An arginine flanked by acidic residues sits on a strand of the target, a YodC family protein from Acinetobacter, where both chains of an antibody Fv meet it.

Target: MSDFEEGDVVYLKSGGPKMTITEIRDARNSCCEWFDQHDELKRGSFKNSTLTKINPRMSNGPNSGSSLNSGGMPTFNL

Starting design: VH: QVQLVQSGAEVKKPGASVKVSCKASGYTFTDFNIHWVRQAPGQGLEWMGYIFPLRGEAKYNEKFKGKATMTSDTSASTAYMELSSLRSDDTAVYYCARYSFSEDEEEYWGQGTTVTVSS VL: DIVMTQSPSTLSASVGDRVTITCKASQSITNFLAWYQQKPGKAPKLLISDATNLASGVPSRFSGSGSGTEFTLTISSLQPDDFATYFCQQHFGRPYTFGQGTKLEIK

Predicted starting complex, target first:
């Protein structure tokens, strides 16, 4: 059973931008919103099995969160 | 075969309440929301809200908050909608539906339940 | 609430005609639009999901187009079975509002 809720911040398991769940459509499907590389609001439906609450671009190993050498977010101008 | 079978027609007086049922079969009841849609005589369709049986959570069109209460009984695979303090303008056909939000899943509607409110 | 406005409200046409029905949203709904057909005394039947996706078992003469705020349902060659009332519905945000409907009548 999915434990996703409206308001959760999620990612596609394959990567991509962070998204917010705006609606639980059913046990297996959620609707998400995100901003694309041009700061335009996008919305789409996704199978819950393709979503994760863990940013897939971050290592979950012991050393992944130890660096404080970046003060700002990368620029997303793709 | 997925089926949604609704309870029969109801004739009520103003001020009464009515509880419409929507019995689901042919699928896992808790996997899908059940939506309620009404249609007054000769009028268009209005979305009223849904119940999510897995969590027992309902979401309402604000227009029907306080009028409609949506619930479910997982052991009976049945969704319910209760309408309170009925008025003549509550006269309508009420549908339940299992909406599809996936290309590999189909959409199903109940046959409708006519509720008539008259003196 | 997102207001969905259909045009025309009533349309008279003959068998074989190409028919278009439009639906306009009061704000962008991306592609979260469905089209329904309803015949008297029956529940609505899904024709098109996500603005363009033909539902299972729906004849290929039906098609949908559009995104954002303007959407069109097209019947390429009207058949006798197509005389009905048609509704759009947005699934972008609650409440999931319908258009007011378009009654398609035989001329």
């Amino acid at each position: 059973m999915s434990d996703f809720e409206e308001g959760d911040v999620v990612y596609l398991k394959s990567g991509g931008p962070k998204m917010t769940i705006t609606e639980i459509r059913d046990a297996r499907n959620s609707c998400c919103e995100w901003f694309d590389q041009h700061d335009e609001l996008k919305r789409g439906s996704f199978k819950n099995s393709t979503l994760t609450k863990i940013n897939p671009r971050m290592s979950n190993g012991p050393n992944s969160g130890s660096s404080l050498n970046s003060g700002g977010m990368p620029t997303f101008n793709l | 075969q997925v089926q949604l079978v609704q309870s029969g027609a109801e004739v009520k007086k103003p001020g009464a309440s009515v509880k419409v049922s929507c019995k689901a079969s042919g699928y896992t009841f808790t996997d899908f929301n059940i939506h309620w849609v009404r249609q007054a005589p000769g009028q268009g369709l209005e979305w009223m809200g849904y119940i999510f049986p897995l969590r027992g959570e309902a979401k309402y069109n604000e227009k029907f908050k306080g009028k409609a209460t949506m619930t479910s009984d997982t052991s009976a695979s049945t969704a319910y909608m209760e309408l309170s303090s009925l008025r003549s303008d509550d006269t309508a056909v009420y549908y339940c539906a299992r909406y599809s939000f996936s290309e590999d899943e189909e959409e199903y509607w109940g046959q409708g339940t006519t509720v008539t409110v008259s003196s | 609430d997102i207001v969905m406005t259909q045009s025309p409200s009533t349309l008279s046409a003959s068998v074989g005609d190409r028919v278009t029905i439009t639906c306009k949203a009061s704000q962008s709904i991306t592609n979260f639009l469905a089209w329904y057909q309803q015949k008297p005394g029956k529940a609505p039947k899904l024709l098109i999901s996500d603005a363009t996706n033909l539902a299972s078992g729906v004849p290929s003469r039906f098609s949908g187009s559009g995104s954002g705020t303007e959407f069109t349902l097209t019947i390429s060659s009207l058949q006798p079975d197509d005389f009905a009332t048609y509704f759009c519905q947005q699934h972008f945000g609650r409440p999931y509002t319908f258009g007011q409907g378009t009654k398609l009548e035989i001329k």

That arginine is R25. Target residues have no prefix, H: and L: mark the binder's heavy and light chains, and numbering is sequential along each chain. Every structure and outcome here is a computed estimate, not a measurement. Each round makes replacements in the baseline, the best design so far, and they carry forward only where stated.

## Round 1

Q: L:F32 rests against C31, R43 and G44, while L:F92 touches R43 and hydrogen-bonds to it through the backbone. What does L:F32I/L:F92Y do?

A: The ranking hardly moves. L:Y92 keeps the old contacts, L:I32 reaches only R43, and H:E105 gains a hydrogen bond to N29. Losses and gains may cancel.

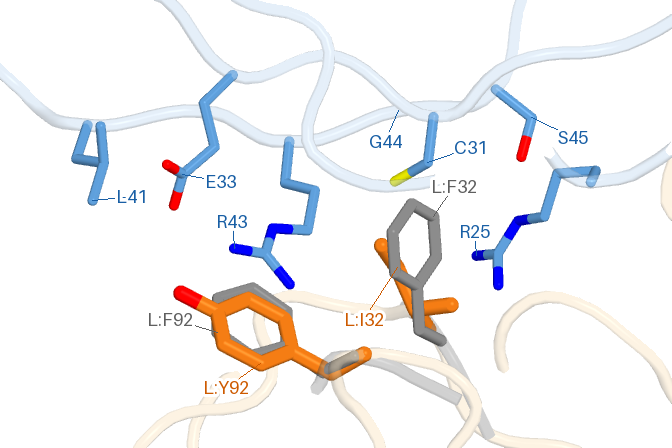
L:F32I/L:F92Y, with old side chains gray, new ones orange, and target residues including C31, R43 and G44 blue. Here and below, any dashes link polar atoms that lie close in one sampled model; the text counts only contacts that most of the models share.

## Round 2

Q: H:F52 lies against I24, D26 and A27, and H:S102 hydrogen-bonds to K47. How does H:F52Q/H:S102D fare?

A: It ranks better and becomes the baseline. H:Q52 only grazes I24, but H:D102 forms salt bridges with R28 and K47. H:L54 also meets S2, and H:E105 no longer crowds the like-charged D26. Placing an acid between basic residues plausibly helps, though neither replacement is tested alone.

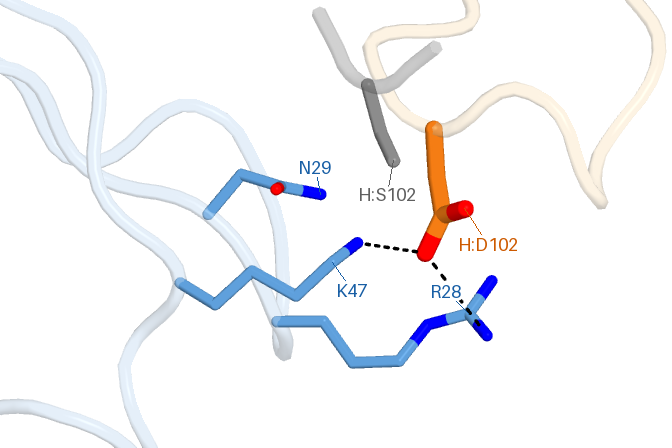
H:S102D beside R28, N29 and K47.

## Round 3

Q: H:N33 hydrogen-bonds to the backbone of I24 and R25. What follows from H:N33R?

A: It is predicted to destabilize the complex severely. No reliable bound arrangement emerges. A long, charged arginine probably cannot fit where a short amide meets the target's backbone.

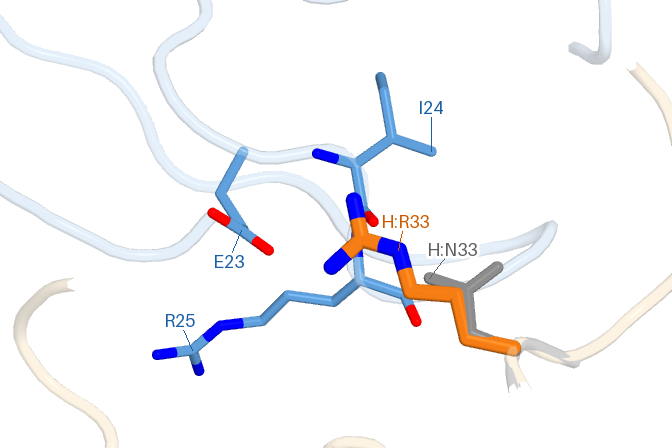
H:N33R overlaid on the earlier design's pose, near E23, I24 and R25.

## Round 4

Q: H:Q52 brushes I24, while L:R94 forms salt bridges with E6 and E23 and leans on the latter. What about H:Q52V/L:R94K?

A: The pair ranks far worse, and the binder cannot be placed with confidence. Lysine keeps the charge but may be unable to span both acids as arginine's broad tip does. The valine could also be responsible.

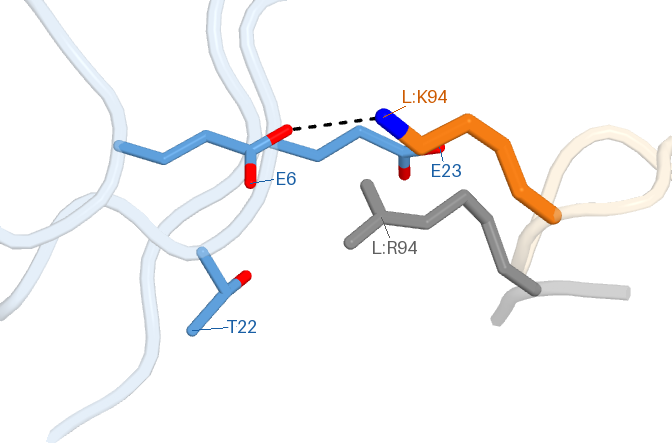
L:R94K with E6, T22 and E23.

## Round 5

Q: H:K59 forms a salt bridge with E6, and H:E105 lies against R28 and pairs with its charge. How does H:K59H/H:E105Y compare?

A: This variant is predicted to bind more tightly, and both replacements carry forward. H:H59 scarcely reaches E6, while H:Y105 covers D26 and R28 and hydrogen-bonds to R28. H:F32 now touches D26, and L:Y96 settles against E23. The added packing may outweigh the lost salt bridges.

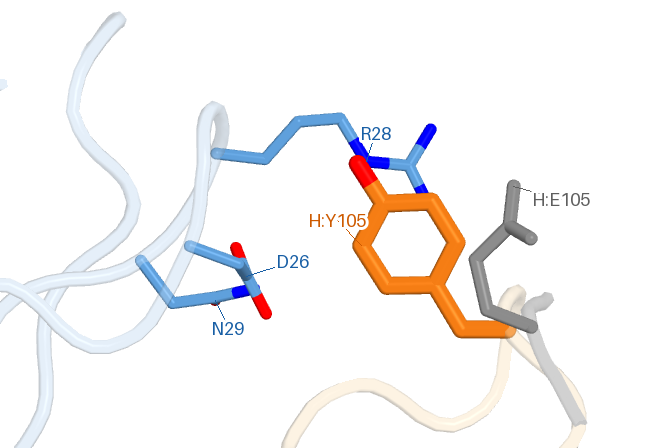
H:E105Y beside D26, R28 and N29.

## Round 6

Q: H:Q52 grazes I24, and L:H91 hydrogen-bonds to R25 through both backbone and side chain. What comes of H:Q52V/L:H91Y?

A: It is computed to be highly unfavorable. H:V52 has no lasting contact, and L:Y91 keeps only the backbone bond. H:F32 leaves D26, and H:D102 loses a hydrogen bond to N29. Tyrosine may be too bulky here, although H:Q52V is also common to this setback and round 4.

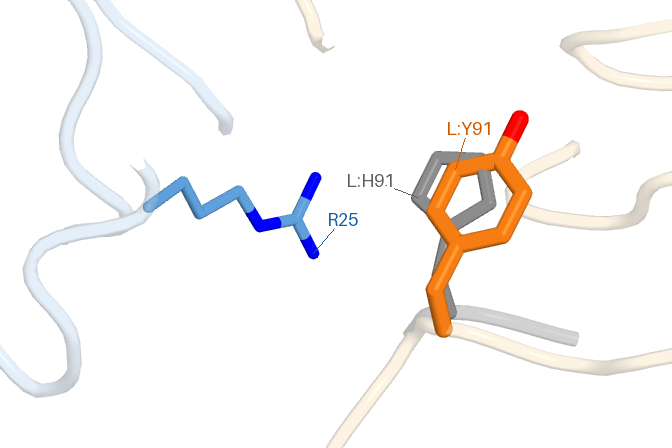
L:H91Y next to R25.

## Round 7

Q: Starting from the same hydrogen bonds between L:H91 and R25, what does L:H91N do?

A: It is predicted to stabilize the complex and joins the baseline. L:N91 retains just the backbone bond, but L:F32 now lies against R25. A smaller side chain may let the arginine settle closer to that ring.

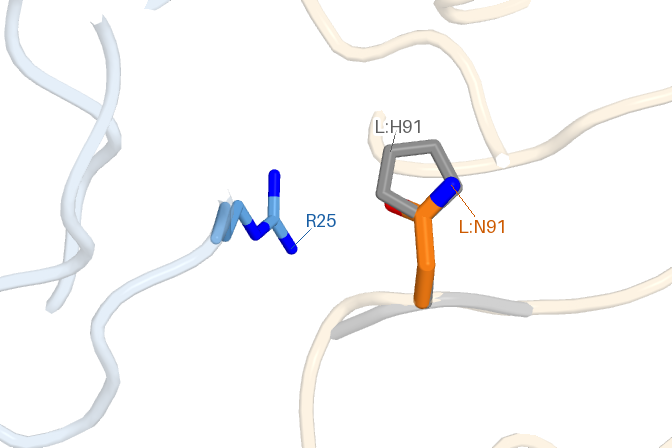
L:H91N next to R25.

## Round 8

Q: H:Y50 and L:Y96 each press against E23 and hydrogen-bond to it. Where does H:Y50F/L:Y96N rank?

A: It ranks far worse, with no dependable model of the complex. Phenylalanine lacks the hydroxyl and asparagine has less reach, so E23 probably loses its hydrogen bonds to these positions. Their separate costs are unknown.

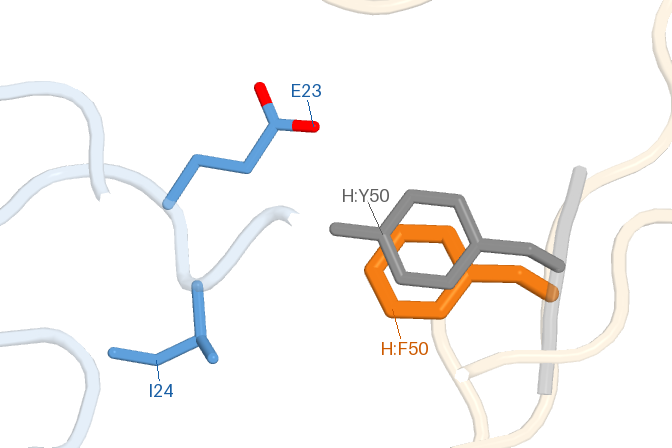
H:Y50F with E23 and I24.

## Round 9

Q: H:F101 rests on R25, while L:F92 contacts R43 through packing and a backbone hydrogen bond. What is the effect of H:F101W/L:F92I?

A: Predicted binding is about the same, so the baseline stays. H:W101 spreads over R25, D26 and N29, while H:Y105 loses D26. L:I92 holds R43 and adds a backbone bond to R25. The larger ring may simply take over its neighbor's surface.

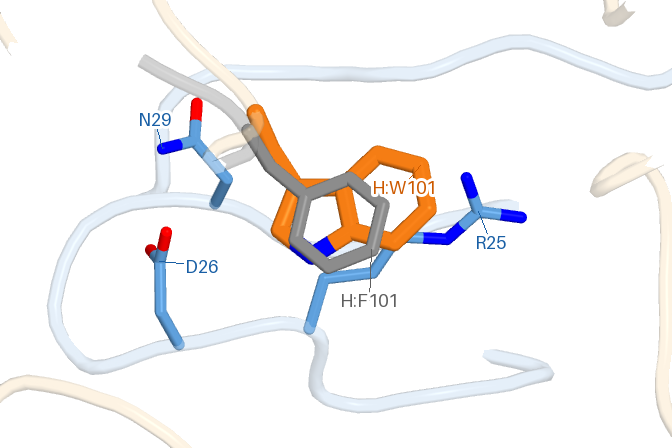
H:F101W beside R25, D26 and N29.

## Round 10

Q: The backbone of L:N91 hydrogen-bonds to R25. How does L:N91D fare?

A: It ranks about level and is not kept. L:D91 preserves that bond and adds a salt bridge to R25. The cost of stripping water from the new charge may offset the attraction.

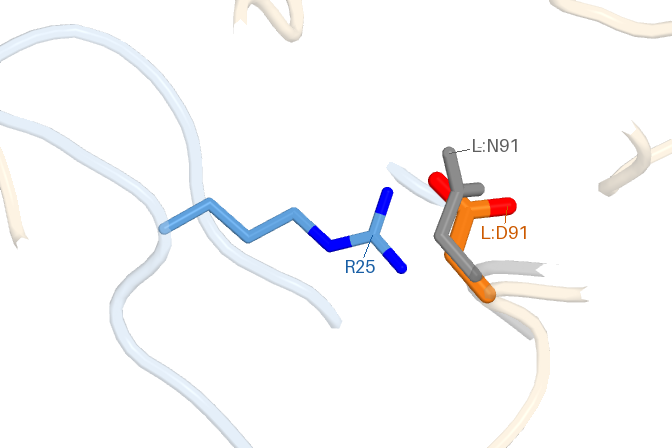
L:N91D next to R25.

## Round 11

Q: H:N33 bonds to the backbone of I24 and R25. H:R55 bonds to that of D3 and F4, and lies against E5 in a salt bridge. What does H:N33Y/H:R55N do?

A: The variant is predicted to bind much more weakly. H:Y33 keeps the I24 bond and presses on I24, R25 and D26, while H:N55 holds nothing consistently. Despite new contacts elsewhere with M1 and C31, H:D31 releases A27 and H:Y50 loses its E23 hydrogen bond. The ring may displace its neighbors while the shorter H:N55 gives up an anchor.

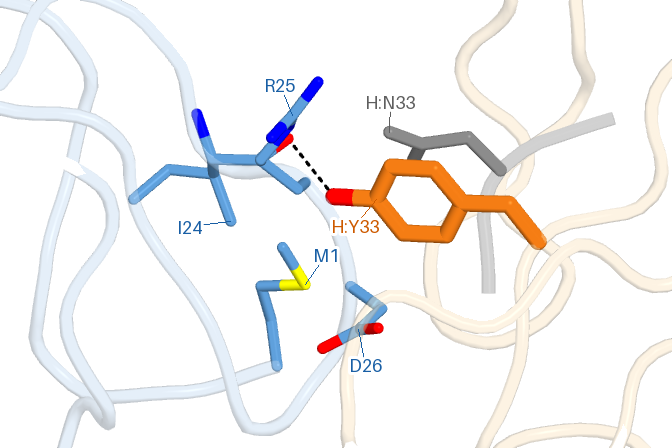
H:N33Y among M1, I24, R25 and D26.

## Round 12

Q: The ring of H:F101 lies against R25. What happens with H:F101M?

A: The design ranks far worse. H:M101 still touches R25, but L:Y96 stops packing against E23, and relief of a like-charge approach between H:E57 and E5 does not compensate. Arginine's flat, charged group probably prefers an aromatic face to a flexible chain.

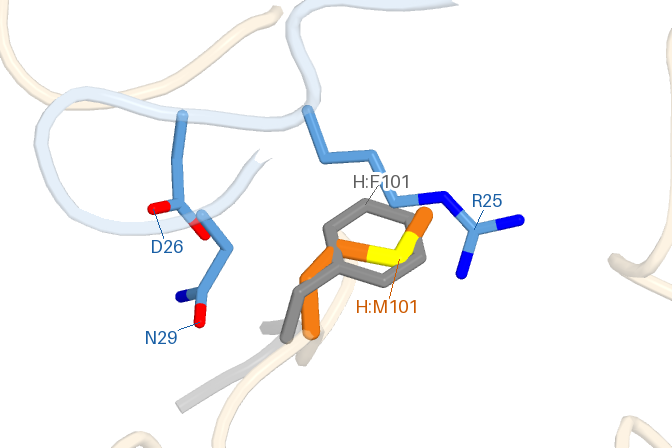
H:F101M with R25, D26 and N29.

## Round 13

Q: H:R55 engages D3, F4 and E5, and L:R94 bridges E6 and E23. How does H:R55W/L:R94K compare?

A: Strong destabilization is predicted, and the binder's position becomes uncertain. Removing these arginines likely weakens the hold on the acidic patch. As in round 4, L:R94K has a partner, so its share is unclear.

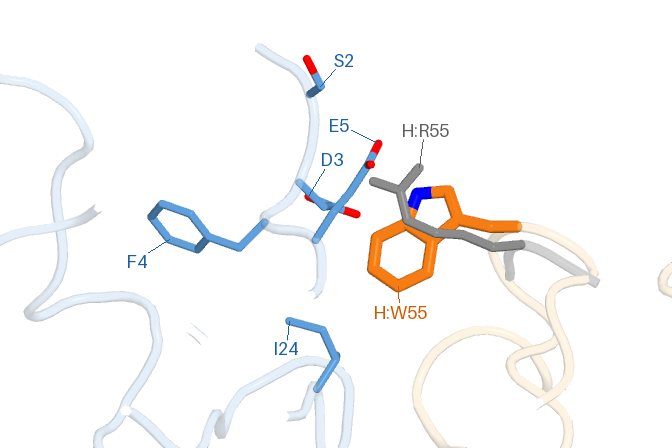
H:R55W near S2, D3, F4, E5 and I24.

## Round 14

Q: With H:F101 resting on R25 in the baseline, what does H:F101L do?

A: It is computed to be very unfavorable. L:Y96's counterpart at E23, H:Y50, loses its packing there, although H:L101 still meets R25. With methionine also costly and tryptophan tolerated in a pair, this position seems to need an aromatic ring rather than just a hydrophobic group.

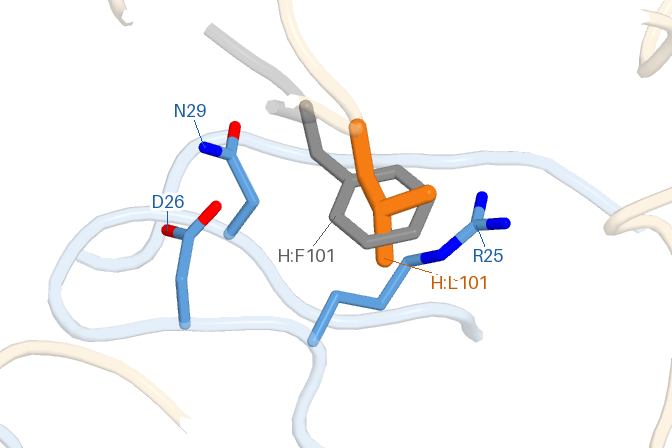
H:F101L with R25, D26 and N29.

## Round 15

Q: H:D102 pairs with R28 and K47, and L:F92 holds R43. What follows from H:D102E/L:F92D?

A: Weaker binding is predicted. H:E102 keeps the salt bridges, but L:D92 only skims R25 and R43, and L:F32 slips off R25. Lost hydrophobic packing at L:92 is a plausible cause, since variants with tyrosine or isoleucine there hold their rank.

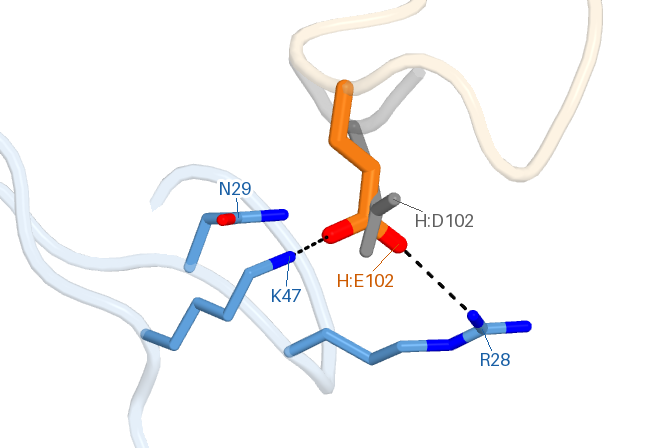
H:D102E beside R28, N29 and K47.

## Round 16

Q: H:D31 touches A27 and bonds to it backbone to backbone, while L:T30 has no regular partner. How does H:D31I/L:T30Y fare?

A: It ranks worse. H:I31 keeps the bond but leans on R28, and L:Y30 reaches R43 and the L41 backbone. H:Q52 gains a bond to I24 as H:N33 loses its own, and H:Y50 and H:R55 lose packing against E23 and E5, respectively. The new contacts may pull the binder off more useful ones.

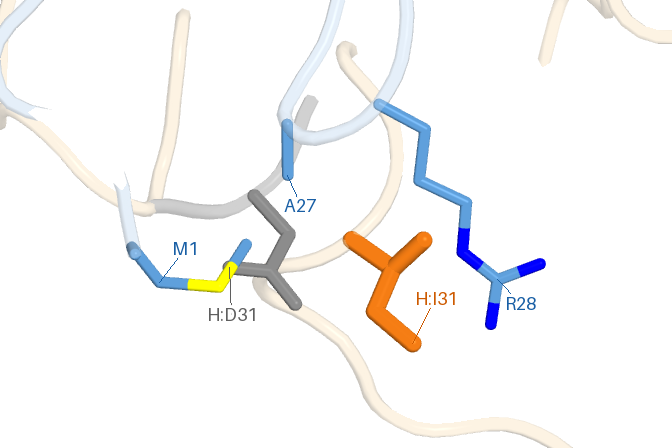
H:D31I with M1, A27 and R28.

## Round 17

Q: H:H59 is only lightly in touch with E6, and L:N31 has no stable contact. What does H:H59K/L:N31K do?

A: The pair is computed to be unfavorable. H:K59 restores the E6 salt bridge, L:K31 finds no steady partner, and L:F32 loses R25. That loss may matter, but the contacts do not clearly explain the result.

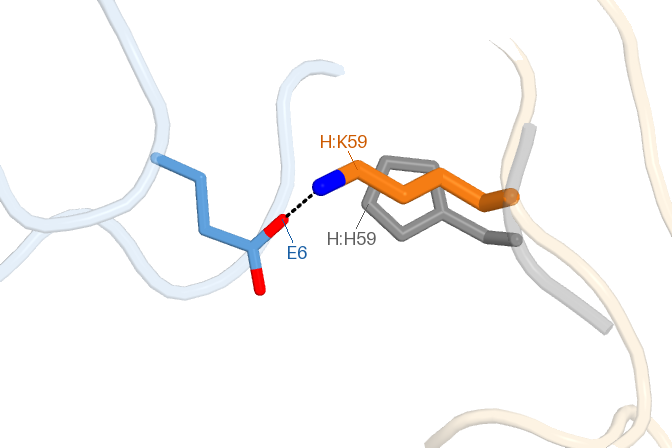
H:H59K next to E6.

## What the target favors

The best design carries H:F52Q/H:K59H/H:S102D/H:E105Y/L:H91N. It ranks far better than the start, and its interface is predicted with moderate confidence.

Final design: VH: QVQLVQSGAEVKKPGASVKVSCKASGYTFTDFNIHWVRQAPGQGLEWMGYIQPLRGEAHYNEKFKGKATMTSDTSASTAYMELSSLRSDDTAVYYCARYSFDEDYEEYWGQGTTVTVSS VL: DIVMTQSPSTLSASVGDRVTITCKASQSITNFLAWYQQKPGKAPKLLISDATNLASGVPSRFSGSGSGTEFTLTISSLQPDDFATYFCQQNFGRPYTFGQGTKLEIK

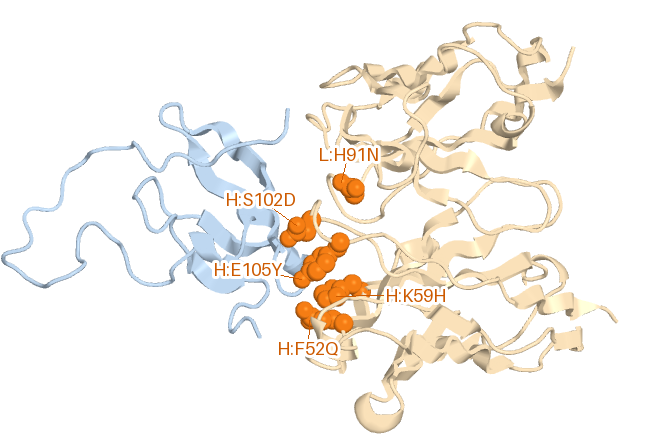
The final complex, with the target pale blue, the binder pale orange and side chains that differ from the start as orange spheres.

Around R25, the predictions favor an aromatic ring at H:101, a compact asparagine or aspartate at L:91, and L:F32 close by. Neighboring R43 appears to suit a sizeable hydrophobic side chain at L:92. Toward R28 and K47, the best design uses an acid at H:102, with a tyrosine at H:105 covering D26 and R28, though each arrives as part of a pair.

On the acidic side, the predictions favor keeping H:Y50 and L:Y96 on E23, L:R94 between E6 and E23, and H:R55 on E5 and the nearby backbone, again on evidence from paired replacements. The small amide of H:N33 suits the backbone of I24 and R25.

They argue against bulk at H:33, non-aromatic residues at H:101, and giving up those tyrosines and arginines. An extra salt bridge or new peripheral contact does not by itself mean tighter predicted binding.